# Mutating a nanobody against a Nitrospiraceae iron–sulfur-binding protein

Target sequence: MDATNVETQDPVITLTDAAVKEVKRLINVQGIEEGGLRLGVKGGGCSGLSYTINFDDKIGQYDQVHEIDGVKVIIDAKSAIYLQGTQLDYQKDLMGGNFKFLNPNANKTCGCGESFSA

Starting nanobody: DVQLVESGGGLVQPGGSLRLSCAASGDDIRIIVAGWYRQAPGKQRELVATIDDYDETEYADSVKGRFTISRDNAKNTVYLQMNSLRPEDTAVYYCNAFIVRRGYPNENYWGQGTLVTVSS

Structure prediction before any mutation:
């Protein structure tokens, strides 16, 4: 059944084409050759969780690393539990652009789904 | 291969208790972070409890004070003690664990789910 040992199950997270393009642009601007996009969550309690997005060239022992459409994505062990089934998008508005986590299959946000810090 | 197997679900009356187990099998594995999700019929899956490898826990408000997540690293097993059960706790409960396995990329795994029914 699994003779190839290939992990073809649902990925922890996906990126839209817009997100991939913007991440690649920012990686080039910041000169991050050996790192990638670190996605995570921070905070506690019911309504205290916030998504985080950082660019990072360090990969820890308990990080999960994925290649998604040419983007290296780094997720720490605790954040991975919260990020299961989310999608990262990039949306421009009149005053600029911002990354947004979309949760088509996921379960837990306490009403705060749009945040970004770098 | 790594597998997570949940057990301990069943039918229980309101006010009763159940203990769910999630056993991880596989060579040279270590659970770093685990959590329990539940999905009631017609509802989105929700995260109800998490535990990390320092035994720090987090709970959804709807279960605080009633549910306790714990782990036994020697058995590679995570538990959910559910007390004071209510009909609204009826759901399929799923285990998810971030597992480090020698020679393989770090990954999250899902169990198959165990049904908990709280009903008279």
């Amino acid at each position: 059944m699994d003779a190839t040992n290939v992990e073809t199950q649902d990925p922890v997270i996906t990126l839209t084409d817009a997100a991939v393009k913007e991440v690649k642009r920012l990686i080039n601007v910041q000169g991050i050759e050996e790192g990638g996009l670190r996605l995570g969550v921070k905070g506690g309690g019911c309504s205290g969780l916030s998504y985080t997005i950082n660019f990072d060239d360090k990969i820890g022992q308990y990080d999960q690393v994925h290649e998604i459409d040419g983007v290296k994505v780094i997720i720490d062990a605790k954040s991975a539990i919260y990020l299961q089934g989310t999608q990262l998008d990039y949306q421009k508005d009149l005053m600029g652009g911002n990354f947004k986590f979309l949760n088509p299959n996921a379960n837990k946000t306490c009403g705060c789904g749009e945040s970004f810090s770098a | 291969d790594v597998q997570l197997v949940e057990s301990g679900g069943g039918l229980v009356q309101p006010g009763g208790s159940l203990r769910l187990s999630c056993a991880a099998s596989g060579d040279d594995i270590r659970i770093i972070v685990a959590g329990w999700y539940r999905q009631a019929p017609g509802k989105q899956r929700e995260l109800v409890a998490t535990i990390d490898d320092y035994d720090e826990t987090e709970y959804a408000d709807s279960v605080k004070g009633r549910f306790t997540i714990s782990r036994d690293n020697a058995k590679n097993t995570v538990y959910l003690q559910m007390n004071s059960l209510r009909p609204e706790d009826t759901a399929v409960y799923y285990c998810n664990a971030f597992i480090v396995r020698r020679g393989y990329p770090n990954e999250n795994y899902w169990g198959q789910g165990t049904l908990v029914t709280v009903s008279s």

The site includes the target's Gln61–His66 stretch, a helical patch spanning Ala77–Tyr82, and nearby Gln84. Numbering runs sequentially along each chain, without an antibody scheme. All structures and mutation effects are computed predictions, not measurements.

## E58H

Does predicted binding rise after E58H? No, it falls. The binder's CDR2 residue Glu58 only grazes the target's Gly45 and Tyr82. The histidine mutant cannot be placed reliably, so contacts do not explain the loss.

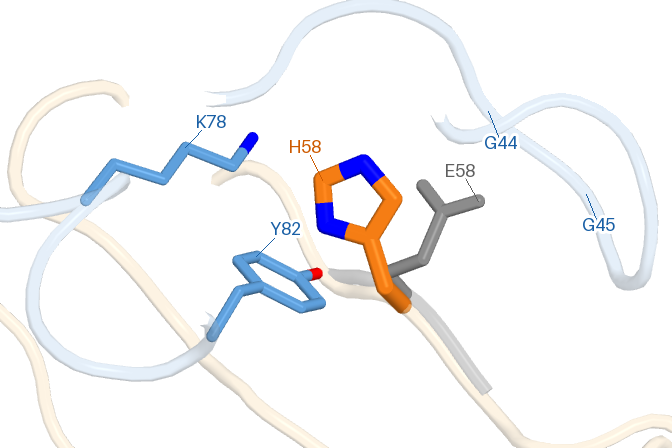
E58H overlaid on the earlier pose near target Gly45 and Tyr82, with the old side chain gray, the new orange and target residues blue. Dashes in these pictures mark polar contacts in a single prediction; some don't hold up in repeat predictions, and the text doesn't count them.

## I32M and F98Y

What happens to predicted binding with I32M and F98Y? It probably deteriorates. The binder's Ile32 (CDR1) and Phe98 (CDR3) both rest against target Tyr62 and Ala77, with Phe98 also reaching Gln64. The mutant's pose is uncertain, and neither mutation can be singled out.

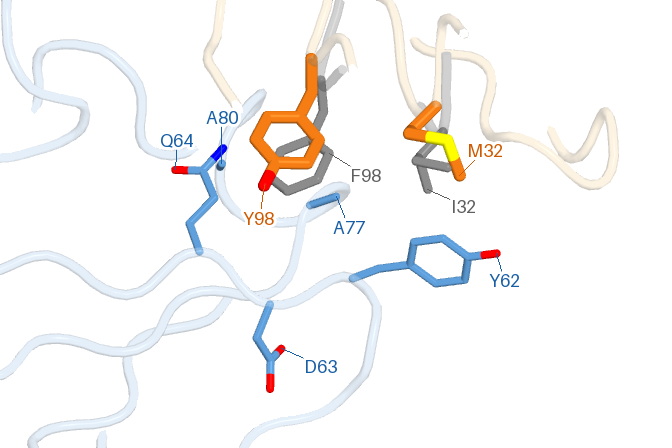
I32M and F98Y beside target Tyr62, Gln64 and Ala77.

## I32L and N106S

How do I32L and N106S affect binding? Unfavourably, the model predicts. In CDR3, Asn106 hydrogen-bonds to the backbone of target Gln61 and Asp63. Serine may be too short for this, but leucine also reshapes the side chain facing target Tyr62, and no dependable pose emerges.

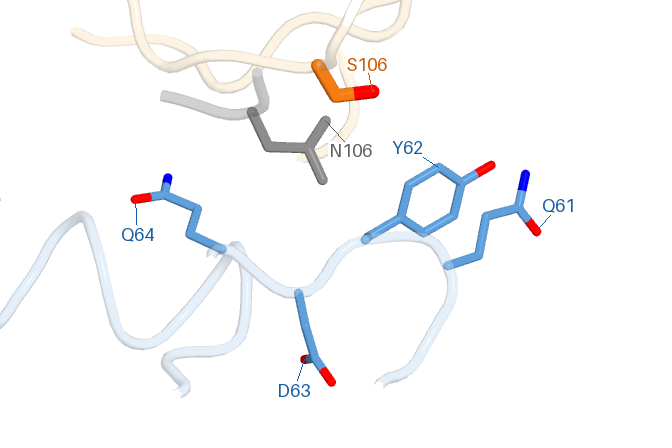
N106S beside target Gln61 and Asp63.

## E107R

Is the E107R mutant predicted to bind more weakly or more strongly than the best design so far, still the starting sequence? More strongly, by prediction. Glu107 in CDR3 puts a negative charge near the target's Glu7. Arginine removes that likely repulsion, hydrogen-bonds to the backbone of target Val65 and lies against His66. Although binder Asn96 loses touch with target Ile81, E107R is carried forward.

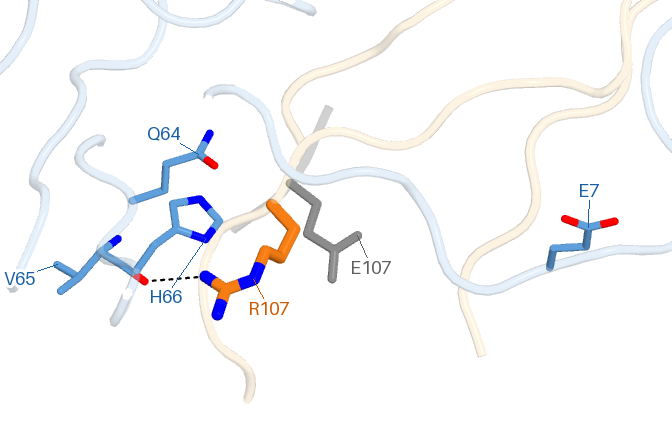
E107R among target Glu7, Val65 and His66.

## N96G and V100P

Do N96G and V100P leave predicted binding better or worse? Much worse. Both lie in CDR3. Pro100 keeps valine's contact with target Tyr62, but Gly96 gives up asparagine's contact with Gln84. Binder Phe98 also loses target Gln64, and Arg107 its hydrogen bond to Val65. Glycine adds flexibility and proline restricts it, so either could disturb the loop.

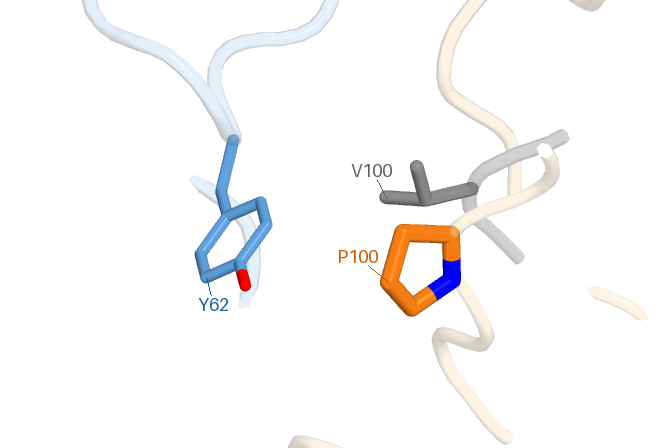
V100P beside target Tyr62.

## G35T and F98L

Does binding rise after G35T and F98L? No, it is predicted to fall sharply, with no trustworthy pose. Gly35 in CDR1 just brushes target Ile81, where threonine may be crowded. Leucine, meanwhile, removes the ring lying against target Tyr62, Gln64 and Ala77. Either could be responsible.

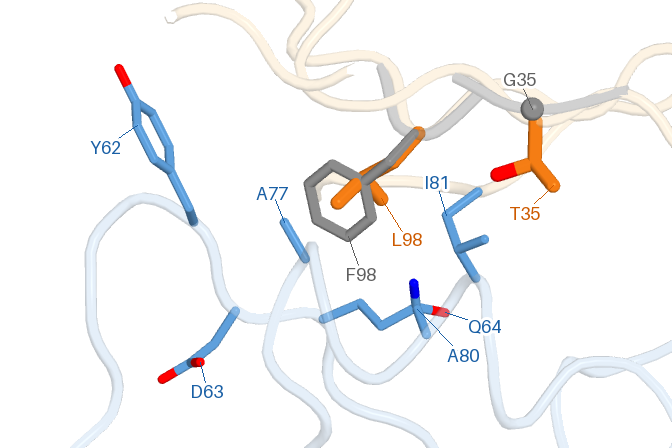
G35T and F98L overlaid on the earlier pose near target Tyr62, Ala77 and Ile81.

## Y59R

What happens to modelled binding with Y59R? It probably stays level. Neither tyrosine nor arginine at this CDR2 position touches the target consistently, which may be why the added charge matters little. Tyr59 stays.

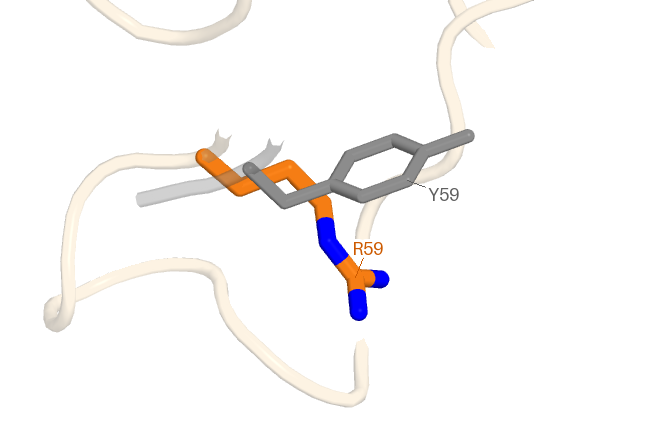
Y59R, with no target residue near enough to draw.

## N96R and F98Y

What is the effect of N96R with F98Y? Strongly unfavourable: predicted binding suffers and the pose is unresolved. A long, charged arginine replaces the asparagine against target Gln84, while the ring beside target Tyr62 gains a hydroxyl. Crowding is plausible at either place. F98Y has now appeared in two poorer mutants, but never alone.

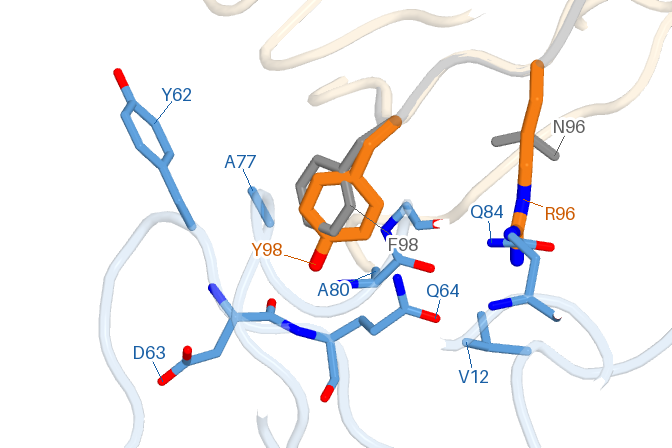
N96R and F98Y overlaid on the earlier pose near target Tyr62, Gln64 and Gln84.

## N108L

Would the N108L mutant be expected to bind more weakly or more strongly? More weakly, the model predicts. Asn108 in CDR3 hydrogen-bonds to target Gln64 and touches Gln84. Leucine is similar in size and keeps the Gln84 contact, but cannot form the bond, suggesting that the amide matters. Binder Tyr37, Thr50 and Asn106 also lose contacts.

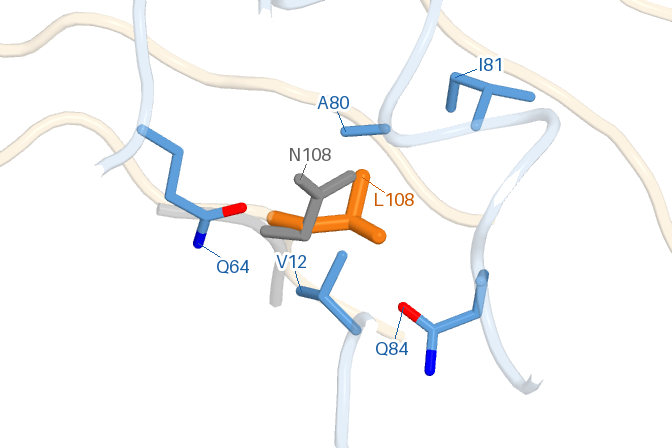
N108L between target Gln64 and Gln84.

## V33A

Does V33A leave predicted binding better or worse than in the best design so far? Better, according to the model. Val33 in CDR1 touches target Ala77, Lys78 and Ile81, whereas alanine touches only Ala77 and Ile81. Binder Leu47 loses Ile81 too, so added contact cannot explain the gain. Perhaps the smaller side chain fits the helix more comfortably. V33A is kept alongside E107R.

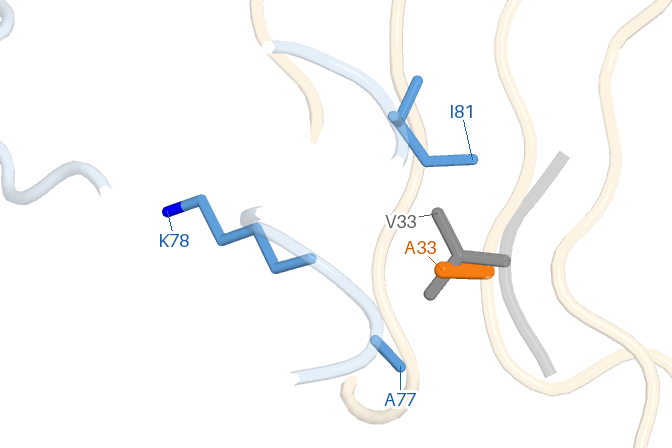
V33A against target Ala77, Lys78 and Ile81.

## G35I

Does predicted binding rise after G35I? No, it drops steeply, and the model cannot settle on a pose. Binder Gly35 lies at the edge of contact with target Ile81. As with threonine earlier, a branched side chain may not fit, and this time the mutation acts alone.

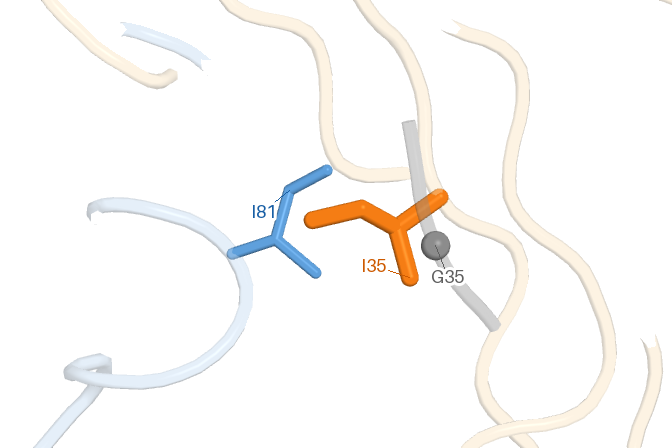
G35I beside target Ile81.

## D53Q and E58D

What happens to computed binding with D53Q and E58D, both in CDR2? It probably improves. Gln53 skims target Tyr62, as aspartate did, and now Ala77. Where Glu58 merely grazed target Tyr82, Asp58 hydrogen-bonds to it and to the Gly45 backbone, and nestles against Gly44. The shorter acid seems better positioned, though its contribution is not isolated. Both mutations join the best design so far.

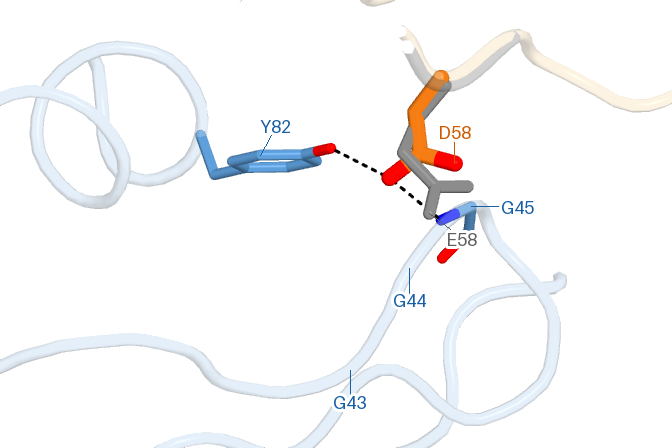
E58D beside target Gly44, Gly45 and Tyr82.

## N108Y

How does N108Y affect binding? Very unfavourably, by prediction, with no reliable pose. A large ring replaces the amide that bonds to target Gln64 and touches Gln84. Together with the leucine result, this suggests a need for a compact polar side chain.

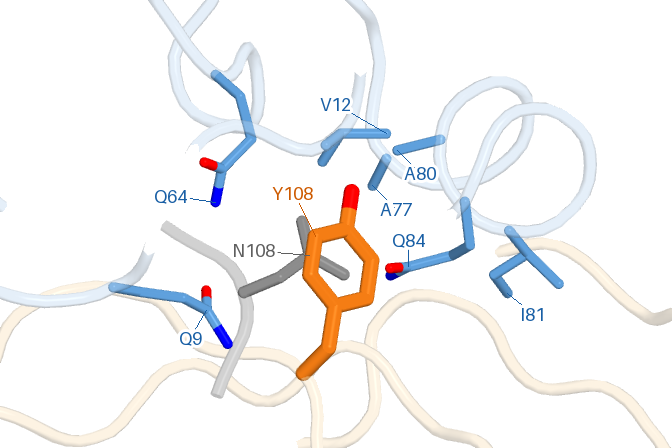
N108Y near target Gln64, Ala80 and Gln84.

## R107G

Is the R107G mutant predicted to bind more weakly or more strongly? Far more weakly, the model suggests. Arg107 rests on target His66, while glycine scarcely reaches Gln64. The binder shifts, and its Asp58 loses the bond to target Gly45. Glycine also avoids the original charge repulsion, so arginine apparently offers more, perhaps by anchoring the loop.

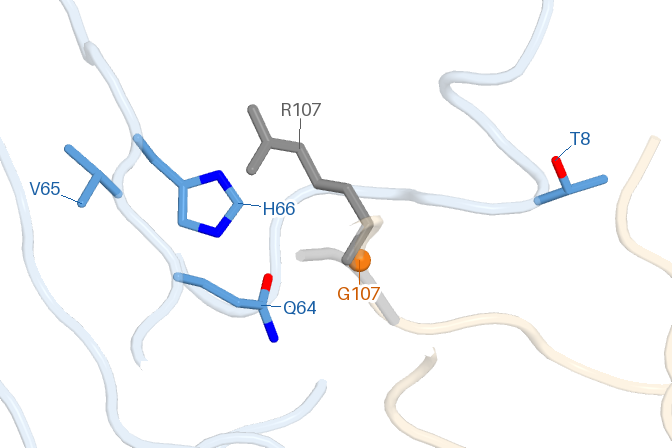
R107G near target Gln64, Val65 and His66.

## F98M and N108Y

Do F98M and N108Y leave predicted binding better or worse? Far worse. Phe98 now spans target Tyr62, Asp63, Gln64, Ala77 and Ala80; methionine retains only Tyr62 and Ala77. Tyr108 trades the Gln64 hydrogen bond for bonds to target Gln9 and the Ala77 backbone, but the binder shifts and sheds contacts elsewhere. N108Y alone already fares badly, so methionine's share is unclear.

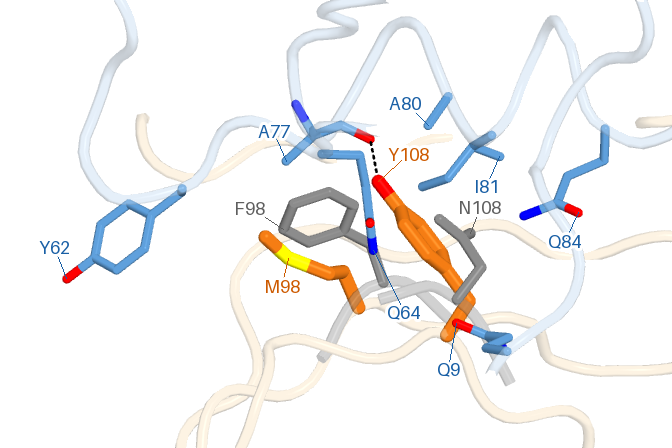
F98M and N108Y among target Gln9, Tyr62, Gln64 and Ala77.

## N106M

Does binding rise after N106M? No, a large fall is predicted, and the pose is uncertain. Methionine lacks the amide with which binder Asn106 bonds to the backbone of target Gln61 and Asp63. This single mutation suggests that those bonds help hold CDR3 in place.

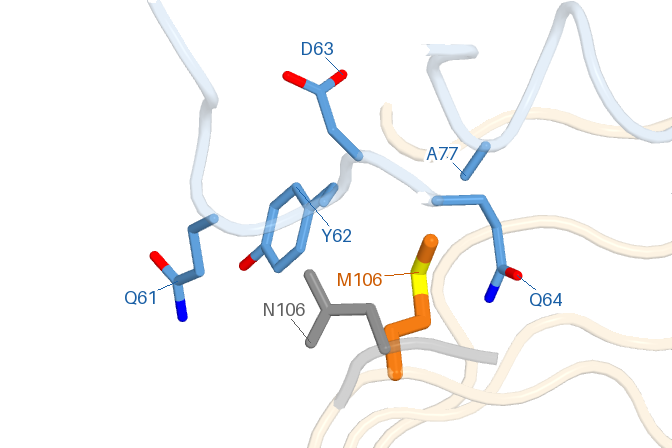
N106M beside target Gln61 and Asp63.

## A33S and N106K

What happens to predicted binding with A33S and N106K? It probably deteriorates greatly. Ser33 gains a hydrogen bond to the backbone of target Ala77 but loses alanine's nonpolar contact with Ile81. Lys106 keeps the backbone bond to target Gln61 but not Asp63. Binder Arg107 also leaves target His66. Either mutation could contribute.

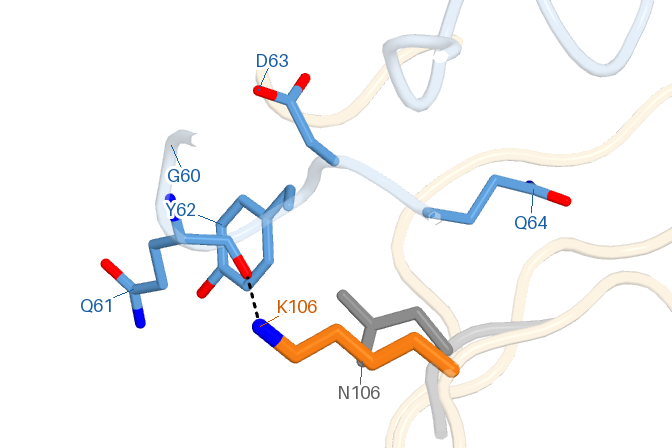
N106K beside target Gln61 and Asp63.

## T50F

What is the effect of T50F? Neutral: predicted binding is about unchanged. Thr50 in CDR2 touches target Ile81 and Tyr82 and hydrogen-bonds to the latter. Phenylalanine loses that bond but extends to Lys78, so broader packing may offset the loss. Thr50 is retained.

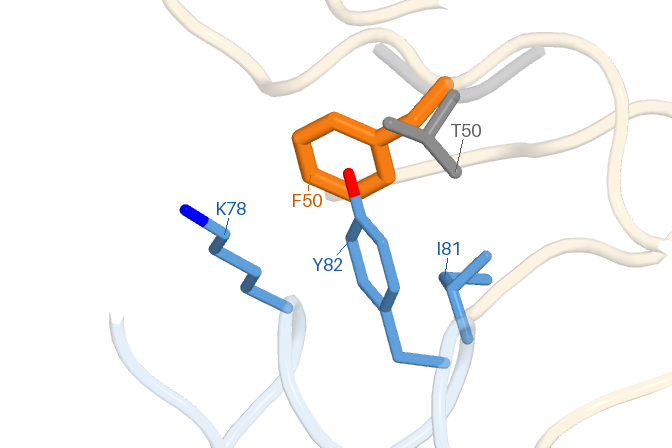
T50F against target Lys78, Ile81 and Tyr82.

## The resulting design

The best design overall carries V33A, D53Q, E58D and E107R. It is predicted to bind far better than the start, with a confidently modelled interface.

Final sequence: DVQLVESGGGLVQPGGSLRLSCAASGDDIRIIAAGWYRQAPGKQRELVATIDQYDETDYADSVKGRFTISRDNAKNTVYLQMNSLRPEDTAVYYCNAFIVRRGYPNRNYWGQGTLVTVSS

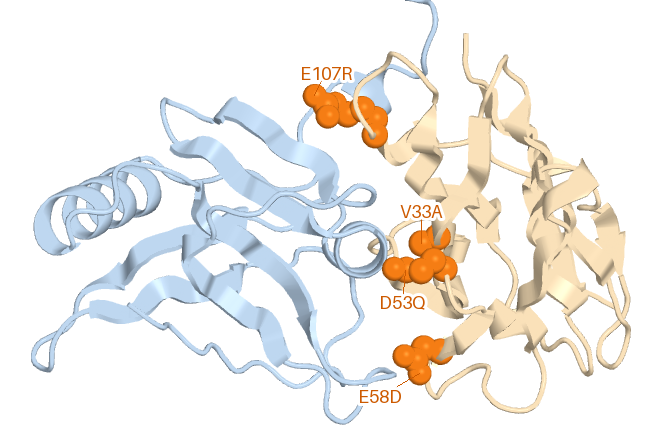
The final complex, with the target pale blue, the binder pale orange and the mutated side chains as orange spheres.

## What this target wants from a binder

In CDR3, the predictions favour compact amides at 106 and 108, bonding to the target's Gln61 and Asp63 backbone and to Gln64, and arginine at 107 against His66. Phe98, central to the patch around target Tyr62 and Ala77, also looks worth keeping, as do Ile32, Asn96 and Val100, though these positions change only in paired mutations.

Facing target Ile81, the predictions favour small residues: alanine at 33 and glycine at 35. Near target Gly45 and Tyr82 they favour aspartate at 58, tested together with Gln53. Position 50 accepts threonine or phenylalanine, and 59 tolerates arginine. Binder framework residues Tyr37, Gln44, Arg45, Leu47 and Trp110 add contacts but remain untested.

The predictions argue against glutamate or glycine at 107, hydrophobic replacements at 106 or 108, histidine at 58, and bulk at 35.